The starting design is a 94-residue minibinder against a bacterial SRPBCC family protein.

Target: MKVYVLEREQLVRAPADAVFEFFADAGNLQTITPPWLGFEFVTPMPIEMKVDARIEYRLKLAGVPLRWRTRISRWEPGRGFVDEQERGPYALWEHTHRFEVTDRGVWVSDRVRYALPLGPLGRIAHALAVHSALHRIFDFRFQRTRELLEGGDPG

Starting binder: EVNMEDYFPVDEEDVELGWRFRLYSEDGDLMAVGVRPRGITKILIIIDISEFSEEEVEELEEIVREYARDFFPDGDFEAEFSRDEEGRLVAKIF

Predicted complex (target, then binder):
């Protein structure tokens, strides 16, 4: 199984507890998810975030409706958490979230490990396509996060 | 294994106004590193093409150009392709 890894990091200039508290609330996931994905919770809200918490939702990828279930496999308050696909389109999808406090703000890091069974050209083309899609998702997420945490939280 | 500084100087303070990413395969057939310091995007992609025909490499270069469009919203970018000493495809996008 060929595993690809995407890592992205960016600085959020806000108090460390506010940054972590924002990401620790599963309800905020919808707020920072691009509207074109049609994100909708299946799991009843509110969700207690902890190891083995499960979040099931629907979304649209390229117009195709999908049902995705993720499980929190690691929970480290103030430092990070990991969610793993239990049900979805990939053979592997593991997303690690990290928050590193510095004198300049909080470094927010994302690491995604994923796999699909494809030939060499197809794997590379797919990896670039996934990265392009995640780039757009993370750009939207980062913009919304900054608007809510740096420019005053509209609610 | 790949030193990003050999291709693009990267200043940690410059990353604070944008983003940095890394995309790689665990076996080393793909590596991409991108930075957006102060709104200026630069991307490096290195691909092991040892199993690819010339036609597949041409297709891969087009895939790389299409990929680059998502990082440069005005469509203004340069994509320079070369080979490193190991014969890998190197794309510099800026």
């Amino acid at each position: 199984m060929k595993v690809y890894v995407l890592e992205r990091e960016q600085l959020v200039r806000a108090p460390a507890d506010a940054v972590f508290e924002f990401f620790a609330d599963a309800g905020n996931l919808q707020t920072i998810t691009p509207p074109w994905l049609g994100f909708e919770f299946v799991t009843p809200m509110p969700i207690e975030m902890k190891v083995d918490a499960r979040i099931e939702y629907r979304l649209k990828l390229a117009g195709v409706p999908l049902r995705w279930r993720t499980r929190i496999s690691r929970w480290e308050p103030g430092r990070g958490f990991v969610d793993e696909q239990e049900r979805g389109p990939y053979a592997l999808w593991e997303h690690t979230h990290r928050f590193e406090v510095t004198d300049r703000g909080v470094w927010v890091s994302d690491r995604v490990r994923y796999a699909l069974p494809l030939g060499p050209l197809g794997r590379i083309a797919h990896a670039l396509a996934v990265h392009s899609a995640l780039h757009r998702i993370f750009d939207f997420r980062f913009q919304r996060t900054r608007e809510l945490l740096e420019g005053g939280d509209p609610g | 294994e790949v030193n990003m500084e050999d291709y693009f100087p990267v200043d940690e303070e410059d990353v604070e106004l944008g983003w940095r990413f890394r995309l790689y395969s665990e076996d080393g057939d793909l590596m991409a590193v991108g930075v957006r310091p102060r709104g200026i995007t630069k991307i490096l992609i290195i691909i092991d093409i040892s199993e690819f025909s010339e036609e597949e490499v041409e297709e891969l270069e087009e895939i790389v150009r299409e990929y680059a469009r998502d990082f440069f919203p005005d469509g203004d970018f340069e994509a320079e392709f070369s080979r490193d000493e190991e014969g890998r495809l190197v794309a510099k996008i800026f």

The binder's first strand pairs, backbone to backbone, with the target segment from V3 to E9. Beside it, the binder's helix lies against the target helix running from P120 to R136, and salt bridges fringe the interface. However plausible they look, all structures and binding effects here are computed, not measured.

## E61K

Binder E61 sits on the helix, with no lasting target contact. After E61K, the binder is predicted to hold on about as tightly as the starting design, which remains the working design. The lysine finds no partner either, probably why reversing the charge matters so little.

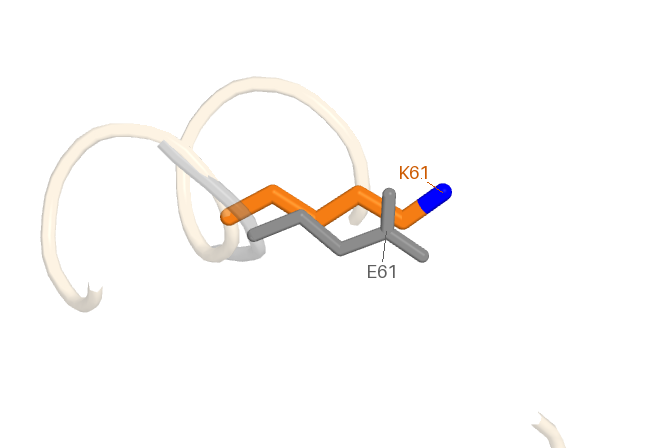
E61K has no target residue near enough to draw; in these close-ups, old side chains are gray, new ones orange and target residues blue. Throughout, dashed lines are the polar contacts of just the one model drawn; the discussion ignores those that don't recur across predictions.

## M31L and F94W

Binder M31 and F94, on the second and fifth strands, make no regular contact with the target. With M31L and F94W introduced, predicted affinity holds steady, and neither is kept. Both new side chains stay clear of the interface, though binder Y24 loses its hydrogen bond to target E7.

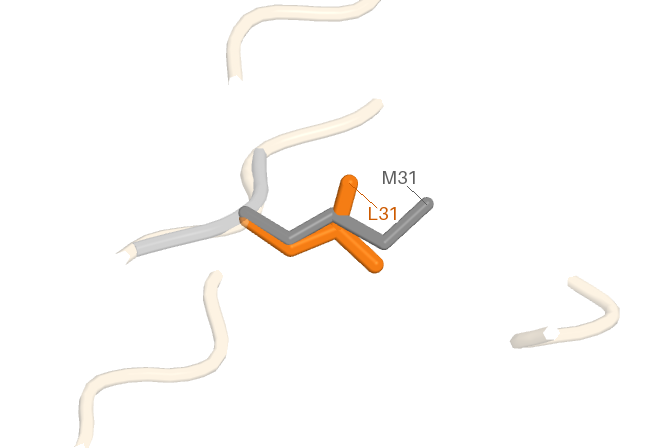
M31L, with no target residue close enough to show.

## D11N

D11N removes a charge from a binder loop residue that does not engage the target. The mutant is expected to bind as before and is set aside. N11 is also unengaged, and new packing by binder E16 on target W107 and binder W19 on target Q10 brings no evident benefit.

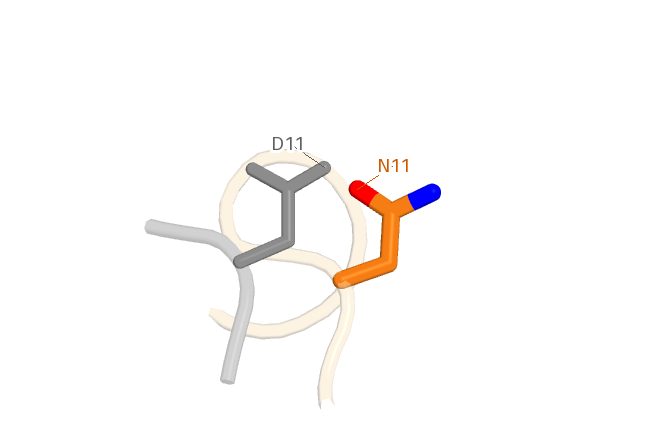
D11N, with no target residue within drawing range.

## F71L

F71, on the binder's helix, packs against target H131 and H135. After F71L, the modelled grip is far looser than the working design's, and no reliable pose emerges. Leucine is still hydrophobic, so the histidines probably call for the size or flat face of an aromatic ring.

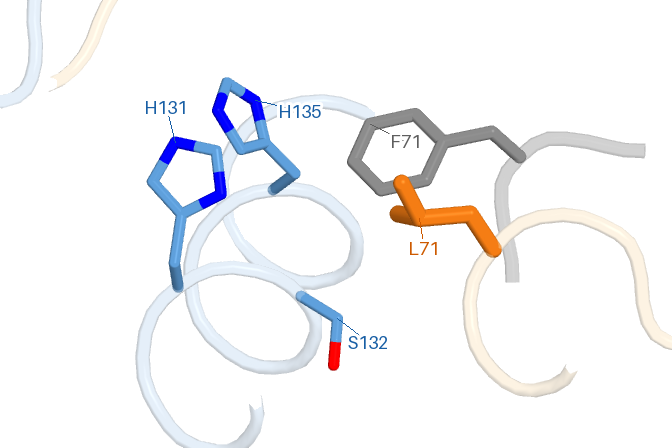
F71L beside target H131, S132 and H135.

## F21H and E51Y

Binder F21, on the pairing strand, rests on target R8 and H131, while binder E51, in a loop, grazes target P120. With F21H and E51Y introduced, predicted affinity falls sharply and the binder cannot be placed with confidence. A polar ring may poorly replace the phenylalanine between the target's strand and helix, but the substitutions are not tested apart.

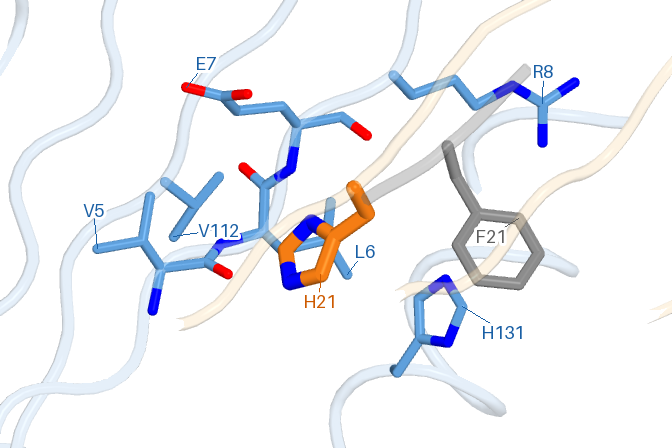
F21H, laid onto the earlier pose, among target L6, R8, H131 and their neighbours.

## M31L and T41N

M31L now comes with T41N, in a binder loop; neither original residue has a persistent target contact. This mutant is predicted to bind far more readily and becomes the working design.

Binder L31 now packs on target Y4, while N41 stays off the interface. The pairing strand's contacts also shift: binder W19 trades target H135 for H131, binder F21 gains target L128, and binder R22 forms a salt bridge with target E9. Leucine against a tyrosine ring is an appealing explanation, but M31L gave no gain alongside F94W and T41N is never tried alone, so the credit belongs to the pair.

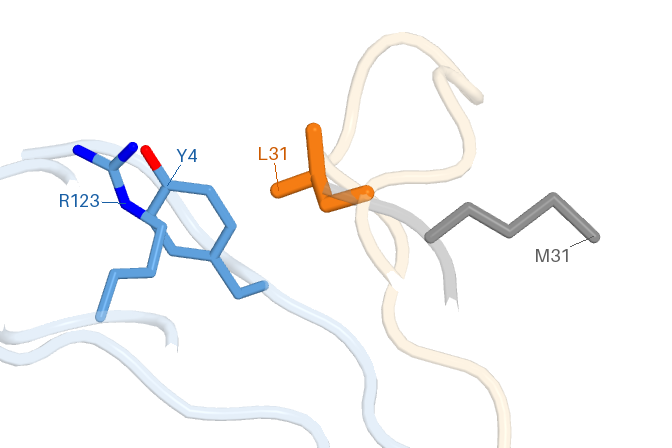
M31L near target Y4 and R123.

## I63R and Y67M

On the binder's helix, I63 packs against target L121 and A125, while Y67 lies on target L128 and S132 and hydrogen-bonds to H131. After I63R and Y67M, the binder is expected to hold on far more loosely than the working design, and its placement becomes uncertain. Putting a charge on a hydrophobic patch or losing the tyrosine's ring and hydroxyl could each be responsible.

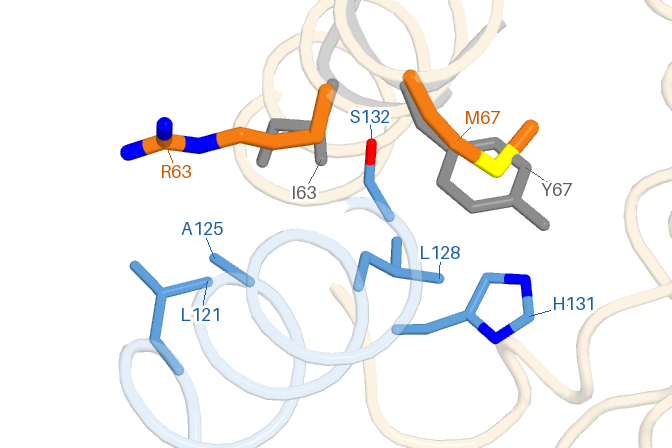
I63R and Y67M facing target L121, A125, L128, H131 and S132.

## W19H and Y67F

Binder W19 covers target R8, Q10 and H131, and binder Y67 packs on the target helix, hydrogen-bonding to that same histidine. With W19H and Y67F introduced, computed affinity drops steeply, leaving no dependable pose. Both positions stay aromatic, so the tryptophan's breadth, the tyrosine's hydroxyl or both probably matter.

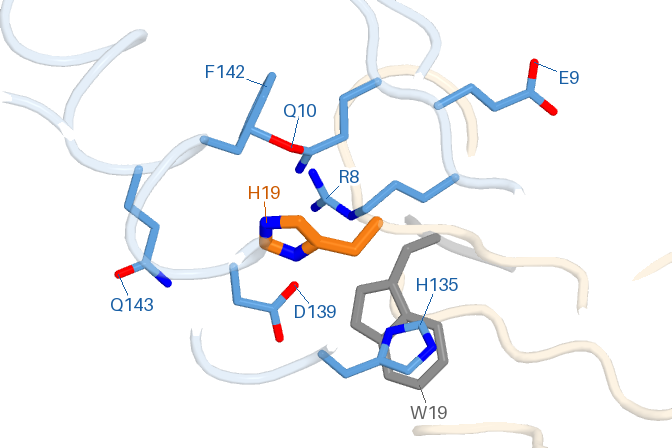
W19H with target R8, Q10, H135 and nearby residues.

## V15L

Binder V15 lies in the loop before the pairing strand, without a settled target contact. Given V15L, the binder is predicted to bind more readily, and the substitution joins the working design. L15 packs on target W107, suggesting that the longer side chain reaches a ring that valine cannot. Binder R20 also regains packing on target E9, and binder D27 a salt bridge to target K2.

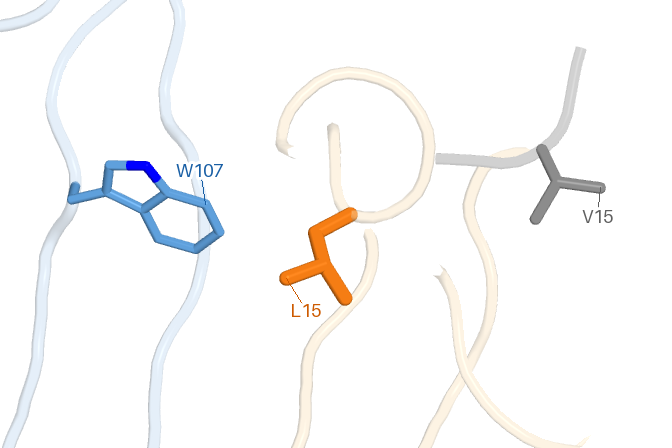
V15L beside target W107, with the old binder laid onto the new pose.

## F71T

F71T puts a small polar residue in place of the binder ring lying on target H131 and H135. The predicted hold is far looser than the working design's. T71 makes no sustained contact, and binder residues 24 to 26 lose distant contacts, including the salt bridge to target R113. As with leucine, the likely trouble is the missing ring.

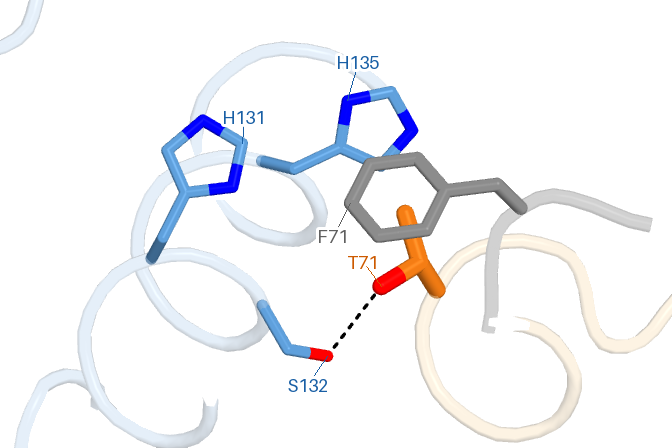
F71T opposite target H131, S132 and H135.

## E51R

In the working design, binder E51 packs on target P120. With E51R introduced, modelled affinity is essentially unchanged, so glutamate stays. The arginine loses that contact, while binder E13 and E16 gain others around target L11, R13 and W107. Either the proline contact is worth little or those gains offset it.

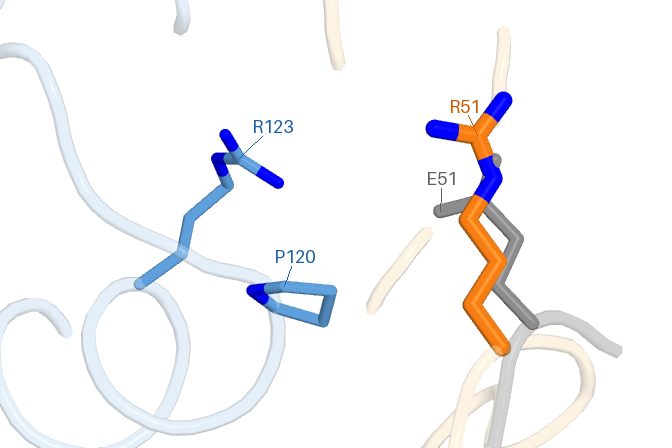
E51R near target P120 and R123.

## A32V

Binder A32, on the second strand, only brushes target I124. Carrying A32V, the binder is expected to bind much less readily. The valine just reaches target L128, but binder L31 loses target Y4, binder L23 loses target A127, and binder W19 moves from target H131 to H135. The branched side chain may be too bulky here, disturbing its neighbours' fit.

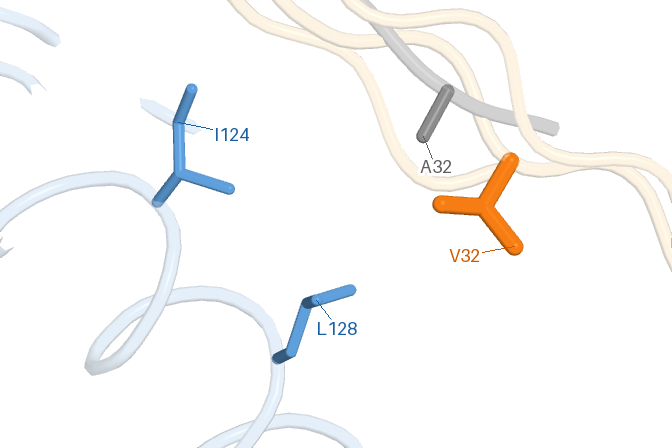
A32V next to target I124 and L128.

## Y24E

Binder Y24 pairs its backbone with target V5, packs on V5 and E7, and hydrogen-bonds to E7. After Y24E, the binder is predicted to hold on about as tightly as the working design, which is retained. The backbone pairing survives, although the packing goes and the glutamate sits near the like charge of E7. The main chain seems to be what counts here.

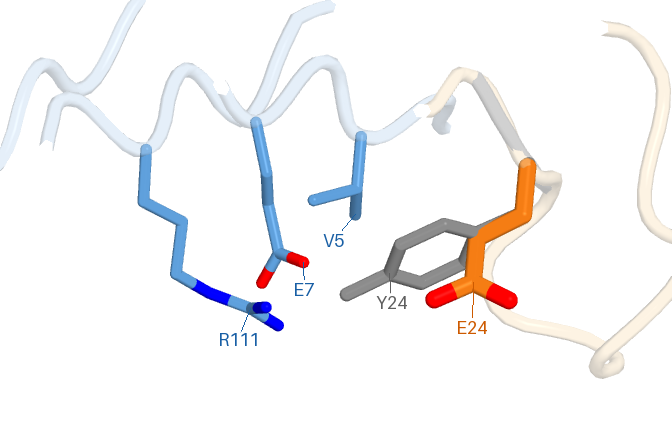
Y24E with target V5, E7 and R111.

## L60Q

L60, on the binder's helix, packs against target L121 and I124. With L60Q introduced, predicted affinity falls a long way. The pose shifts, leaving the glutamine only skimming target R123 and I124, and binder residues 24 to 26 lose contacts. A polar amide probably suits this hydrophobic patch poorly, and a new salt bridge from binder E56 to target R123 does not compensate.

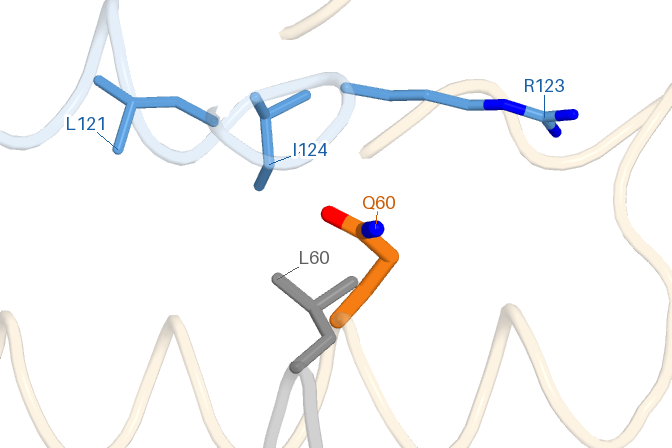
L60Q beside target L121, R123 and I124.

## Y24R

Y24R offers a positive charge where the binder's tyrosine contacts target V5 and E7. The mutant is expected to bind as before and is not adopted. R24 keeps the backbone bond to V5 but forms no salt bridge with E7. Tolerance of either charge again suggests that this side chain contributes little.

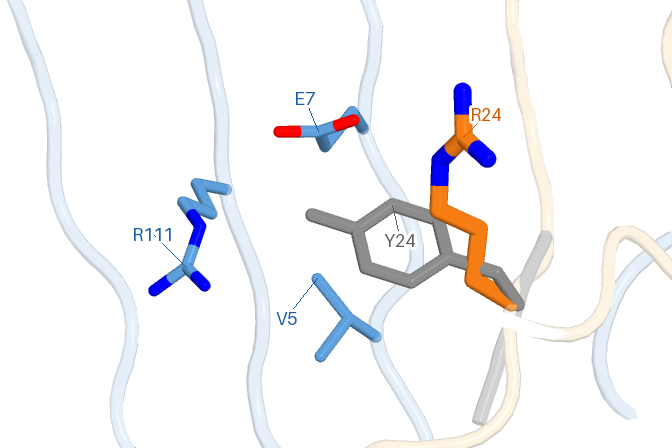
Y24R with target V5, E7 and R111.

## L23R

Binder L23 nestles against target L6, Y114 and A127, where the target's sheet meets its helix. After L23R, the computed hold is far looser than the working design's, with no trustworthy pose. The arginine would probably have to bury its charge among largely nonpolar side chains.

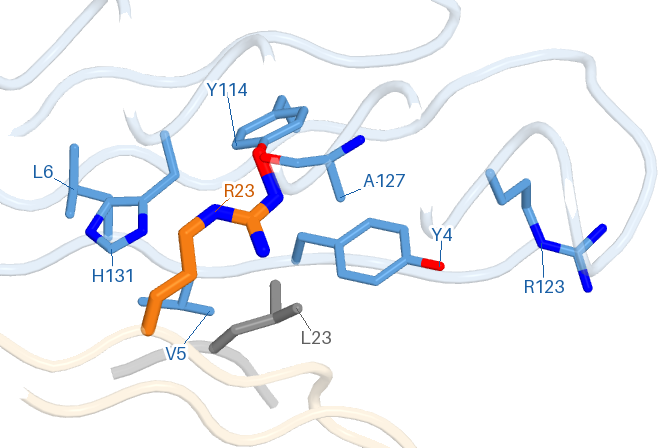
L23R among target L6, Y114, A127 and surrounding residues.

## A32V and D70E

Binder A32 lightly touches target I124, while binder D70 hydrogen-bonds to target S132 and forms a salt bridge with R136. With A32V and D70E introduced, predicted affinity falls heavily. E70 keeps the salt bridge but exchanges the hydrogen bond for packing. The surrounding contacts rearrange as with A32V alone, so the valine is probably enough to explain the loss.

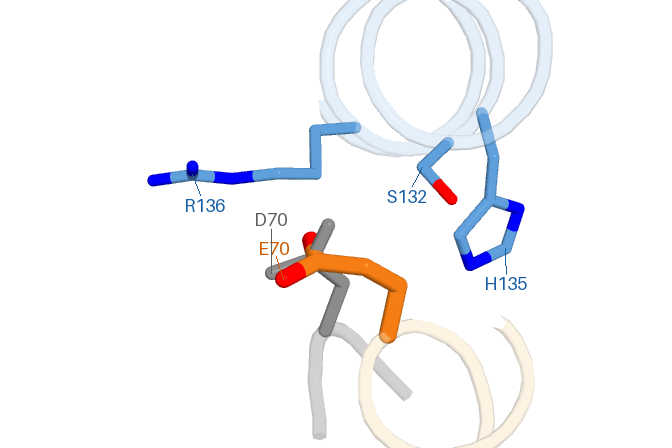
D70E facing target S132, H135 and R136.

## What the target wants

The best design carries V15L, M31L and T41N, and is predicted to bind far better than the starting one.

Final binder: EVNMEDYFPVDEEDLELGWRFRLYSEDGDLLAVGVRPRGINKILIIIDISEFSEEEVEELEEIVREYARDFFPDGDFEAEFSRDEEGRLVAKIF

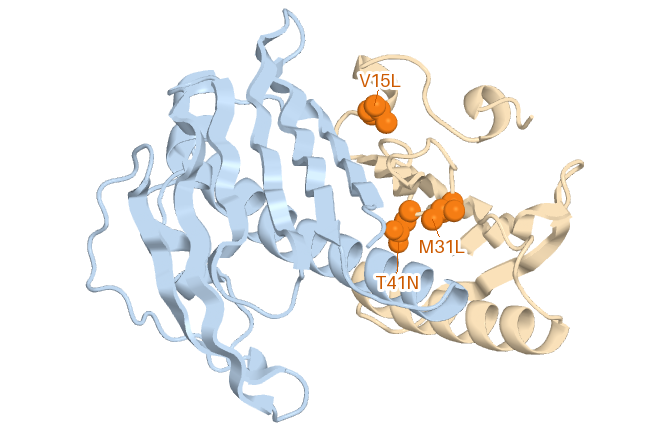
The final complex, with the target pale blue, the binder pale orange and the substituted side chains as orange spheres.

The predictions favor a binder that pairs a strand with target residues 3 to 9 and covers the adjacent helix with nonpolar and aromatic side chains. The clearest preferences are binder L23 against target L6, Y114 and A127, binder L60 against target L121 and I124, and binder F71 against target H131 and H135. Binder W19, F21, I63 and Y67 also look worth keeping, though they were changed only in pairs.

At the margins, the models favor leucine at binder position 15 to reach target W107, and L31, on target Y4, together with N41. Binder positions 11, 24, 51 and 61 tolerate the charge changes tried, without predicted gain. The things to avoid appear to be charged or polar groups on the hydrophobic patches, loss of the ring at binder position 71, and extra bulk at binder A32.